Changing a minibinder against a Kribbella PKD domain-containing protein

The target is a PKD domain-containing protein from Kribbella, possibly a single domain of it: MKVQPNGRTLVNLDTIVYTDDSKMTRTTVTLLGFPVVVEATPISYTWSFGDGSPALTTSTPGKAYPSKEITHKYMKRAAVSLTLTTNYAARFNVADTGWQYVDGTVPITGPATPLLVREAVPVLVDPGR

The starting binder is: MKKEIKVIIDGEERTFWFSVDKKNDIVYIYKNENAYLRAEADIDSYILEDFVREVAKNYGKLL

All structures and binding effects described here are computed, not measured in a laboratory.

How does D25Y+R38K compare with the starting binder, the first reference? The predicted effect is neutral. Binder position 25 gives up its salt bridge to target Arg8, but binder Glu40 forms one instead, perhaps compensating. Lys38 keeps the hydrogen bond to target Val121, which joins backbones and needs no particular side chain.

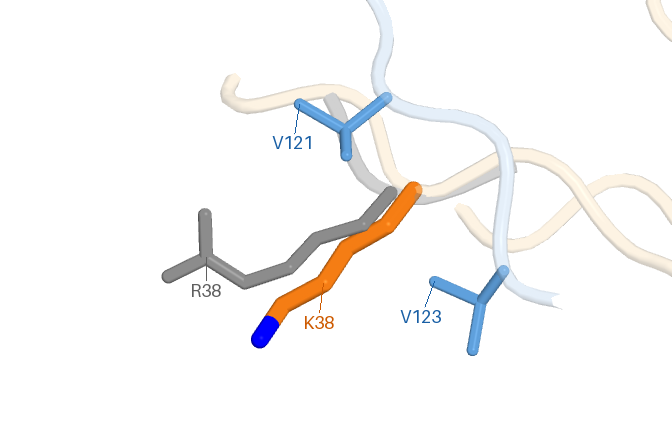
R38K near target Val121 and Val123, with the old side chain gray, the new one orange and target residues blue. Dashes in these pictures mark polar contacts in a single prediction; the description keeps to bonds found in a majority of the models.

What does S45F+Y59F do? This mutant is a poorer predicted binder. The binder's helical Tyr59 rests against target Leu10 and Ala120 and hydrogen-bonds to the backbone of Val11. Phenylalanine, lacking the hydroxyl, retains only the Ala120 contact. Binder position 45 makes no lasting contact either way, so the hydroxyl is the likelier cause, though it is not tested alone.

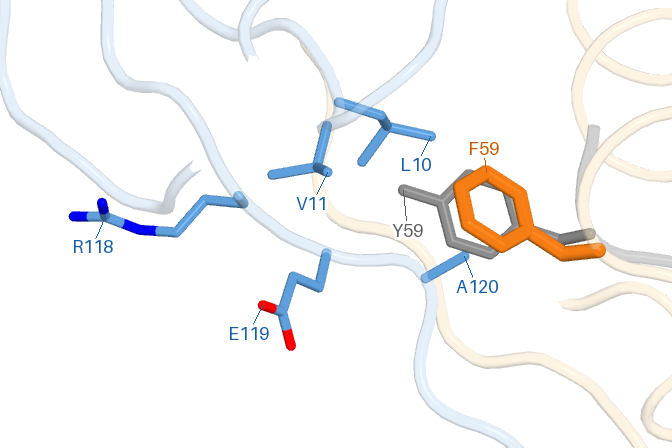
Y59F with target Leu10, Val11, Arg118, Glu119 and Ala120.

What happens with L37M? The modelled interface deteriorates. In the binder's fourth strand, methionine still meets target Pro122 as leucine did, but binder Leu62 loses touch with that proline and binder Asn34 no longer nestles against target Val125. A branched side chain may support this region better than a long, flexible one.

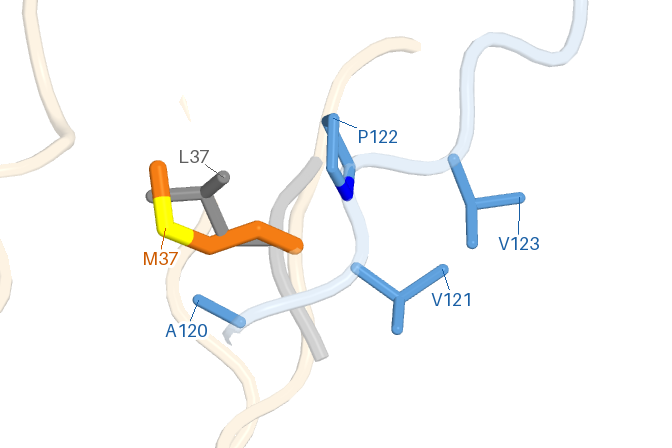
L37M beside target Ala120 to Val123.

How does A35K+R38K+A39L+N58H fare? The predicted effect is negative. The binder's fourth strand slips along the target: position 38 pairs with target Val123 instead of Val121, and binder Tyr36 with Val125 instead of Val123. Binder Lys35 reaches target Asp126, while position 39 leaves target Leu10 and Ala120 for Pro122. Binder His58 only grazes target Asn12. The altered pairing may be the cost, but no single change can be blamed.

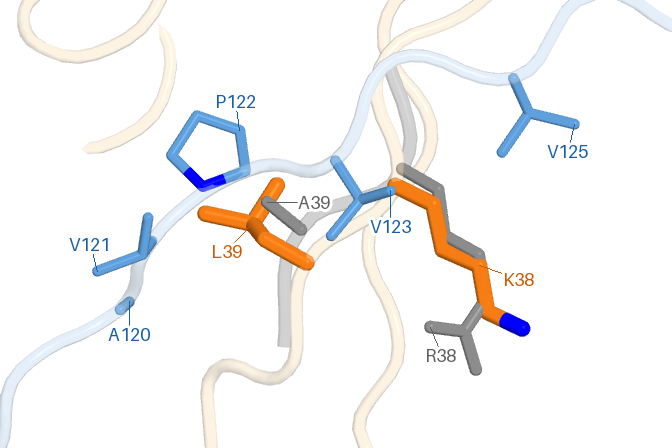
R38K and A39L near target Ala120 to Val123 and Val125, with the old binder laid onto the new pose.

What follows from Y36A+L62Q? The modelled interface deteriorates sharply. The binder again shifts, with Ala36 pairing with target Val125 and binder Arg38 losing its backbone bond to target Val121. The tyrosine's contact with target Val123 and the leucine's with Pro122 both disappear. Removing these nonpolar contacts together plausibly leaves too little to hold the strand in place.

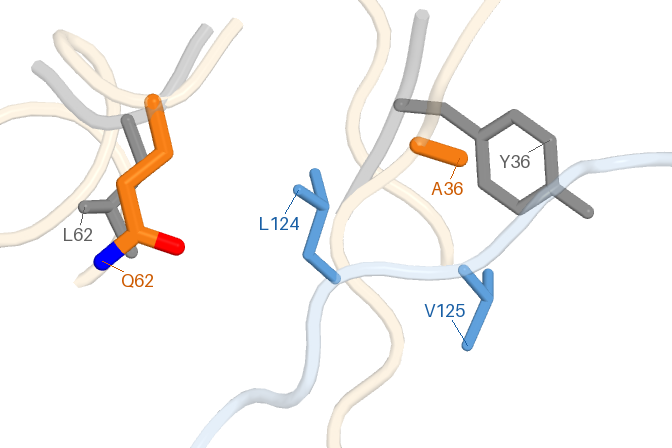
Y36A and L62Q near target Leu124 and Val125, with the old binder laid onto the new pose.

What is the result of D44S+S45G? The predicted effect is positive, and this mutant becomes the reference. The two binder loop positions, previously without lasting contacts, now just brush target Gln4. Their neighbors gain more: binder Tyr46 hydrogen-bonds to the Gln4 backbone, Ala41 meets target Pro5 and Glu40 forms a salt bridge with target Arg8, although Asp50 leaves target Tyr65. The loop may settle more easily against the target.

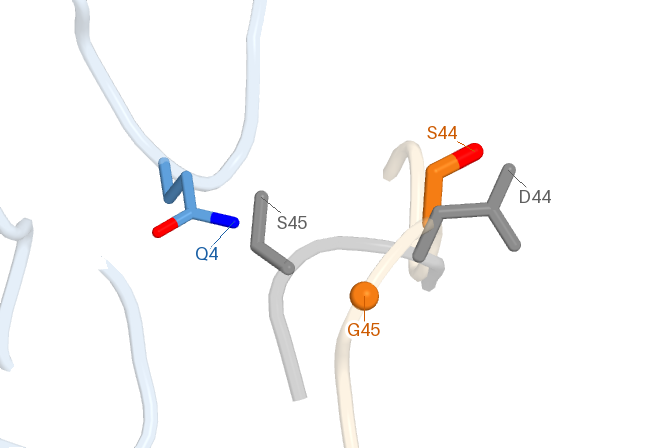
D44S and S45G near target Gln4, with the old binder laid onto the new pose.

Where does D25N+A35K+G45S+F51M lead? It is a far poorer predicted binder. Uncharged binder Asn25 loses the salt bridge to target Arg8, Ser45 makes no lasting contact, and position 51 moves from target Leu13 to Leu10. The strand slips as it did in the earlier A35K mutant, again with binder Lys35 against target Asp126. That attraction may favor the displaced pose, though the lysine is never tested alone.

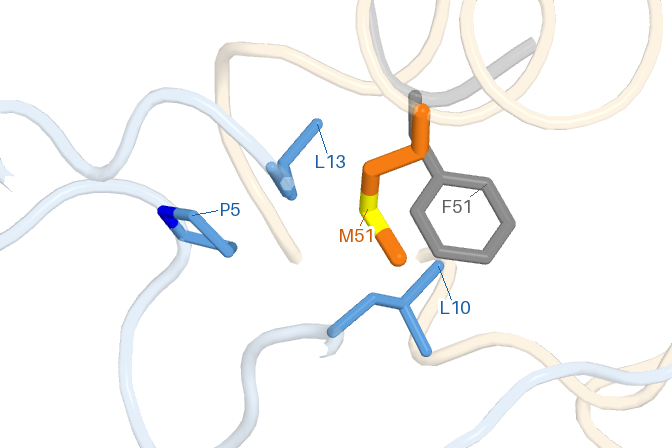
F51M with target Pro5, Leu10 and Leu13, with the old binder laid onto the new pose.

What does L37E do? The predicted effect is strongly negative, and the binder can no longer be placed reliably on the target. Binder Leu37 lies against the nonpolar ring of target Pro122. Glutamate there would probably have to shed water and bury its charge with little in return.

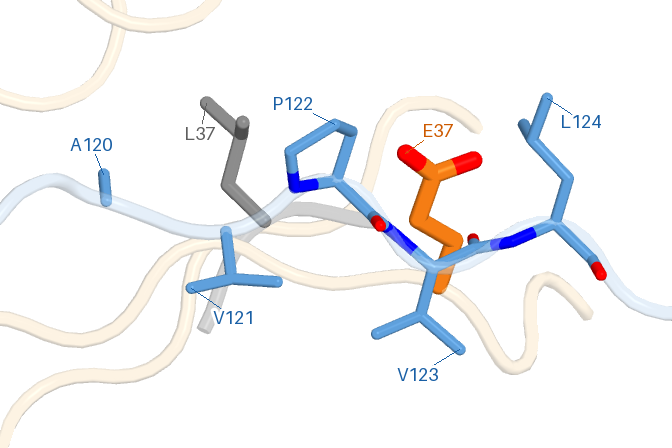
L37E near target Ala120 to Leu124, with the mutant laid onto the reference's pose.

How does A41L+I47D+K57R+N58V compare? The modelled interface improves, and all four changes are carried forward. Binder Ala41 reached only target Pro5, whereas leucine also covers Thr9 and Leu10. Binder Asp47 and Val58 stay against target Tyr65 and Asn12, respectively, but lose their predecessors' hydrogen bonds, and binder Arg57 has no lasting partner. The leucine's wider nonpolar contact is a plausible source of the gain, though it is not isolated.

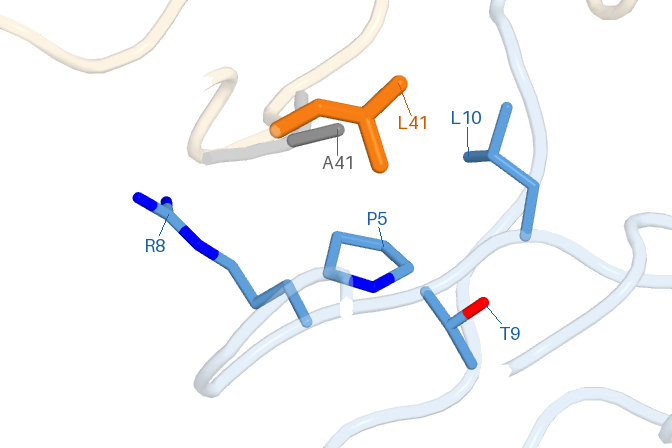
A41L with target Pro5, Arg8, Thr9 and Leu10.

What comes of A35W+Y36L+G45D+D47L? The result is a much poorer predicted binder, with no dependable placement. The changes fall on the binder strand beside target Val123 and Leu124 and on the binder loop beside target Gln4 and Tyr65. Without new contacts to examine, the cause stays open.

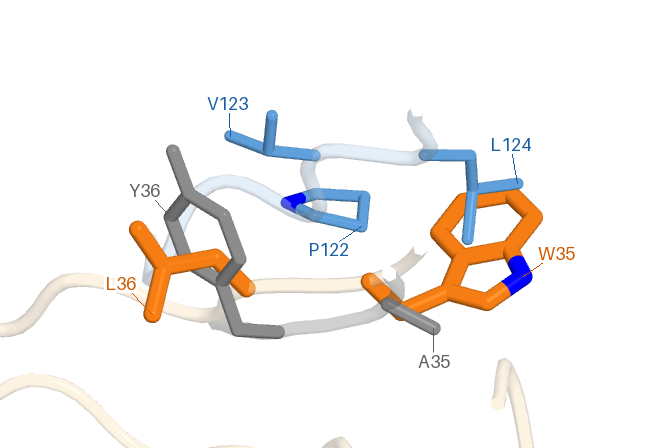
Y36L and A35W near target Pro122 to Leu124, with the mutant laid onto the reference's pose.

What is the effect of N34R+E40R+D50E+L62F? The modelled interface holds roughly level, so the reference stays. Binder Arg34 keeps the backbone bond to target Val125 and adds contact with Pro127, while Glu50 still only skims target Tyr65. Binder Arg40 gives up the salt bridges to target Arg8 and Arg118, placing like charges together, and Phe62 loses target Pro122. Those contacts may matter little, or gains may offset them.

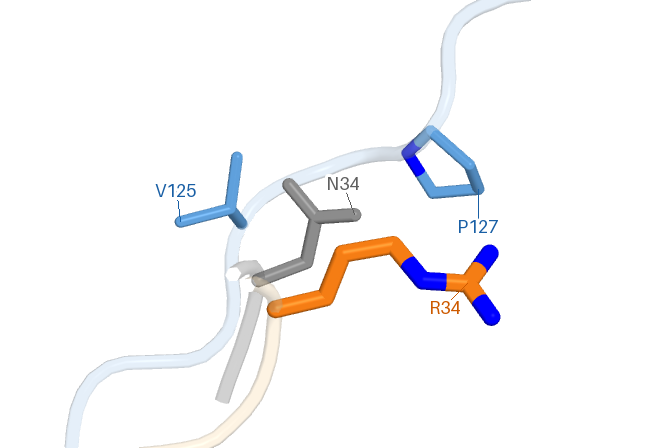
N34R with target Val125 and Pro127.

How does L41Q+D47M turn out? The predicted effect is negative. Binder Gln41 keeps target Pro5 and hydrogen-bonds to the Arg8 backbone, but abandons Thr9 and Leu10, and binder Glu40 loses its salt bridges. Binder Met47 adds target Gln4 to its Tyr65 contact. The new hydrogen bond may be a poor trade for leucine's nonpolar cover, though methionine could contribute.

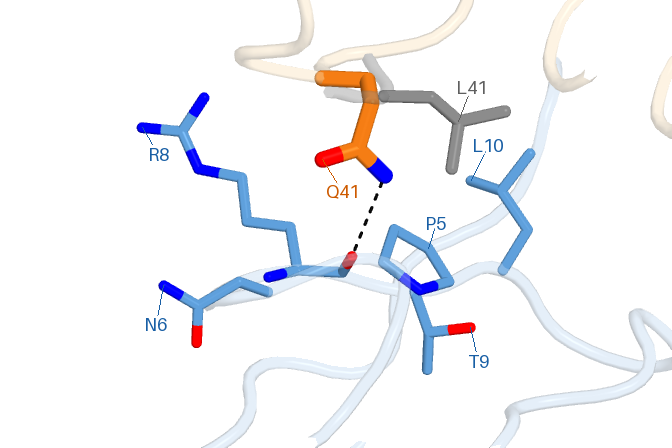
L41Q with target Pro5, Asn6, Arg8, Thr9 and Leu10.

What does G45Y bring? It makes a poorer predicted binder. The tyrosine leans on target Gln4, which glycine only brushed, but binder Tyr46 loses target Pro5 and binder Glu40 loses its salt bridge to target Arg118. The aromatic ring may disturb how the loop sits.

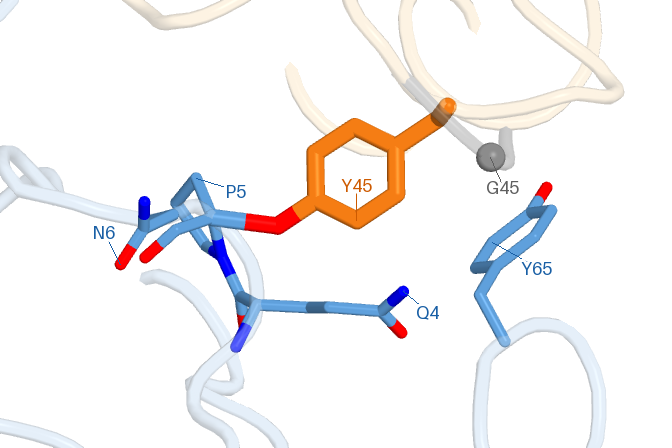
G45Y with target Gln4, Pro5, Asn6 and Tyr65.

How does E40I fare? The predicted effect is negligible, and the reference stands. Binder Ile40 still lies against target Arg8 but cannot form salt bridges with it or Arg118, and binder Asp25 also loses its link to Arg8. As with the Arg40 mutant, this suggests that the charge pairs are dispensable, perhaps because water competes for them.

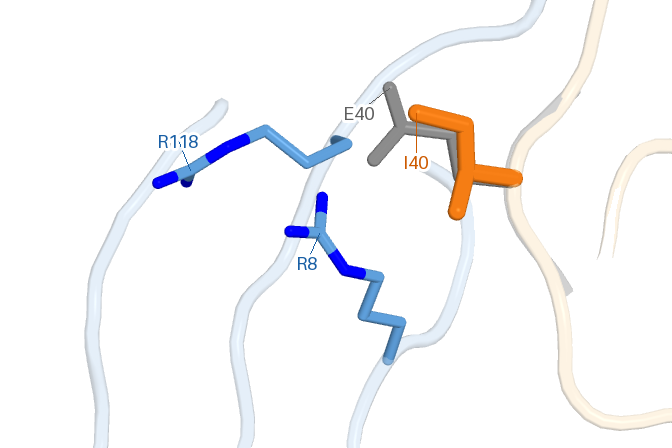
E40I with target Arg8 and Arg118.

What happens with R38Y+E40G+L41I+D42L? The modelled interface deteriorates greatly. Binder Tyr38 keeps its backbone bond and adds contact with target Val121 and Val123, but binder Gly40, Ile41 and Leu42 hardly reach target Arg8. Position 41 loses target Pro5, Thr9 and Leu10, and binder Tyr46 loses its bond to target Gln4. This end of the strand seems to loosen, with no one change shown to be responsible.

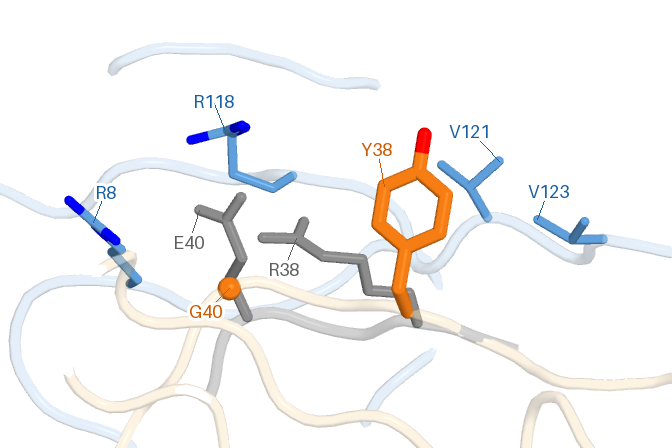
R38Y and E40G with target Arg8, Arg118, Val121 and Val123.

What does Y36L+L37V+G45L+F51L do? It is about as good a predicted binder as the reference, which is retained. Binder Leu36 preserves the tyrosine's contacts with target Val123, and Val37 moves from target Pro122 to Val121. Binder Leu51 loses target Leu13, but Leu45 gains a backbone hydrogen bond to target Gln4, and Asp42 engages target Pro5 and Asn6. Gains and losses may cancel, and in this setting position 45 accepts more than glycine.

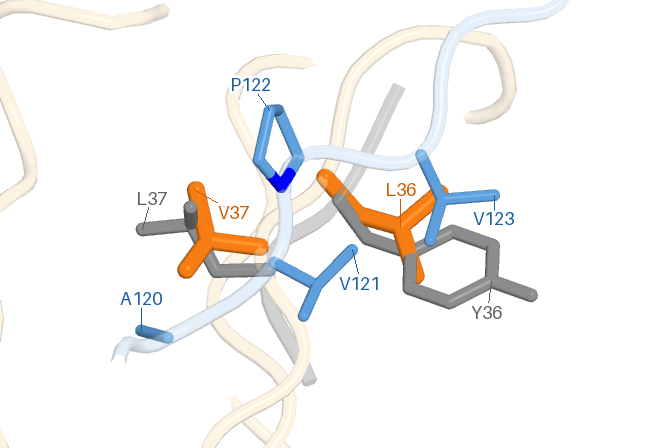
Y36L and L37V with target Ala120 to Val123.

What results from A39L on its own? The modelled interface is essentially as good as before, and the change is not kept. Binder Leu39 holds target Leu10 but loses Ala120. Binder Arg38 loses its backbone bond to target Val121, while binder Glu40 trades its salt bridge to target Arg8 for a backbone hydrogen bond. The strand apparently adjusts to the extra bulk without benefit.

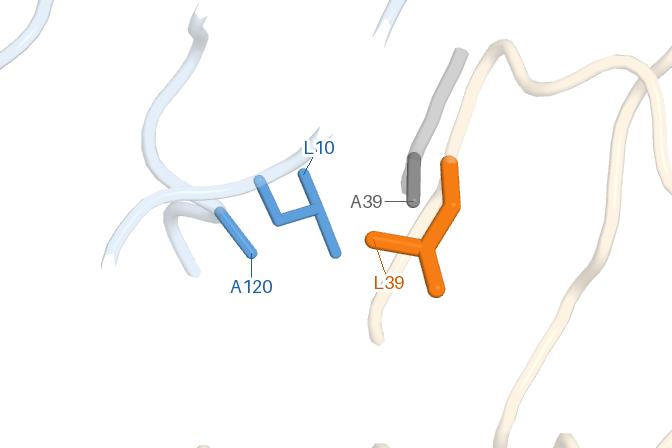
A39L with target Leu10 and Ala120.

How does L48P compare? The predicted effect is positive, making this mutant the reference. Neither residue at this position early in the binder's helix has a lasting target contact, but binder Asp50 gains a hydrogen bond to target Tyr65. Proline often suits the start of a helix and may steady it and the preceding loop.

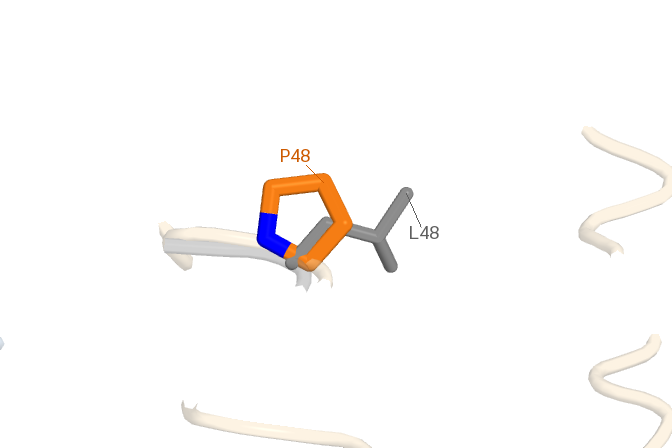
L48P, with no target residue close enough to be drawn.

What is the outcome of N34H+Y46L? The predicted effect is about neutral, and neither change is adopted. Binder His34 keeps the backbone bond and contact with target Val125. Binder Leu46 still touches target Gln4 and Tyr65, but loses Pro5 and the tyrosine's hydrogen bond to the Gln4 backbone, which therefore seems nonessential.

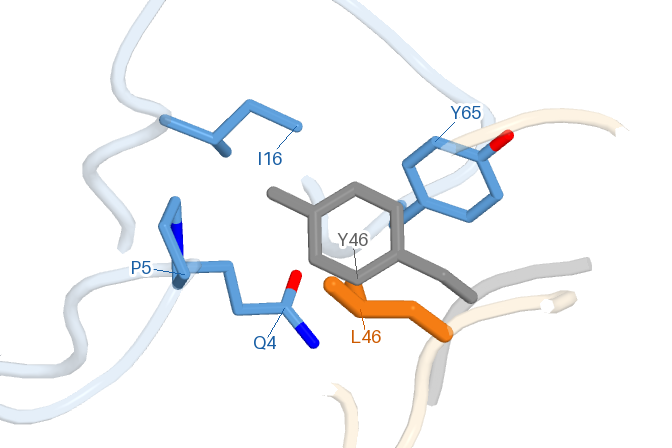
Y46L with target Gln4, Pro5, Ile16 and Tyr65.

The best design carries A41L+D44S+S45G+I47D+L48P+K57R+N58V and is a far better predicted binder than the start, with a confidently modelled interface: MKKEIKVIIDGEERTFWFSVDKKNDIVYIYKNENAYLRAELDISGYDPEDFVREVARVYGKLL

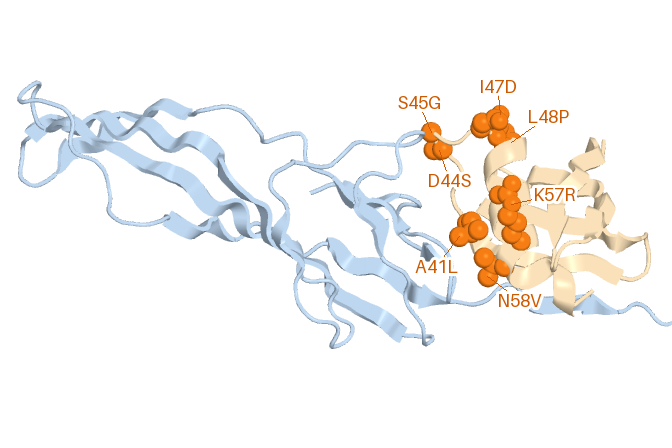
The final complex, with the target pale blue, the binder pale orange and side chains that differ from the start as orange spheres.

The predictions favor a binder strand whose positions 34, 36 and 38 pair by backbone with target Val125, Val123 and Val121. Position 36 suits a sizable side chain such as tyrosine or leucine, and position 37 a branched, nonpolar one, with leucine covering target Pro122. Alanine suffices at 39. Around target Leu10, the favored binder residues are Leu41 and Tyr59 with its hydroxyl. The binder's loop and helix start do well with Ser44, Gly45 and Pro48, while the salt bridges from positions 25 and 40 appear optional.

The predictions argue against glutamate or methionine at binder position 37 and tyrosine at 45. Less certainly, since these come only in combinations, they disfavor lysine at 35, glutamine or isoleucine at 41, and losing the nonpolar side chains at 36 and 62 together.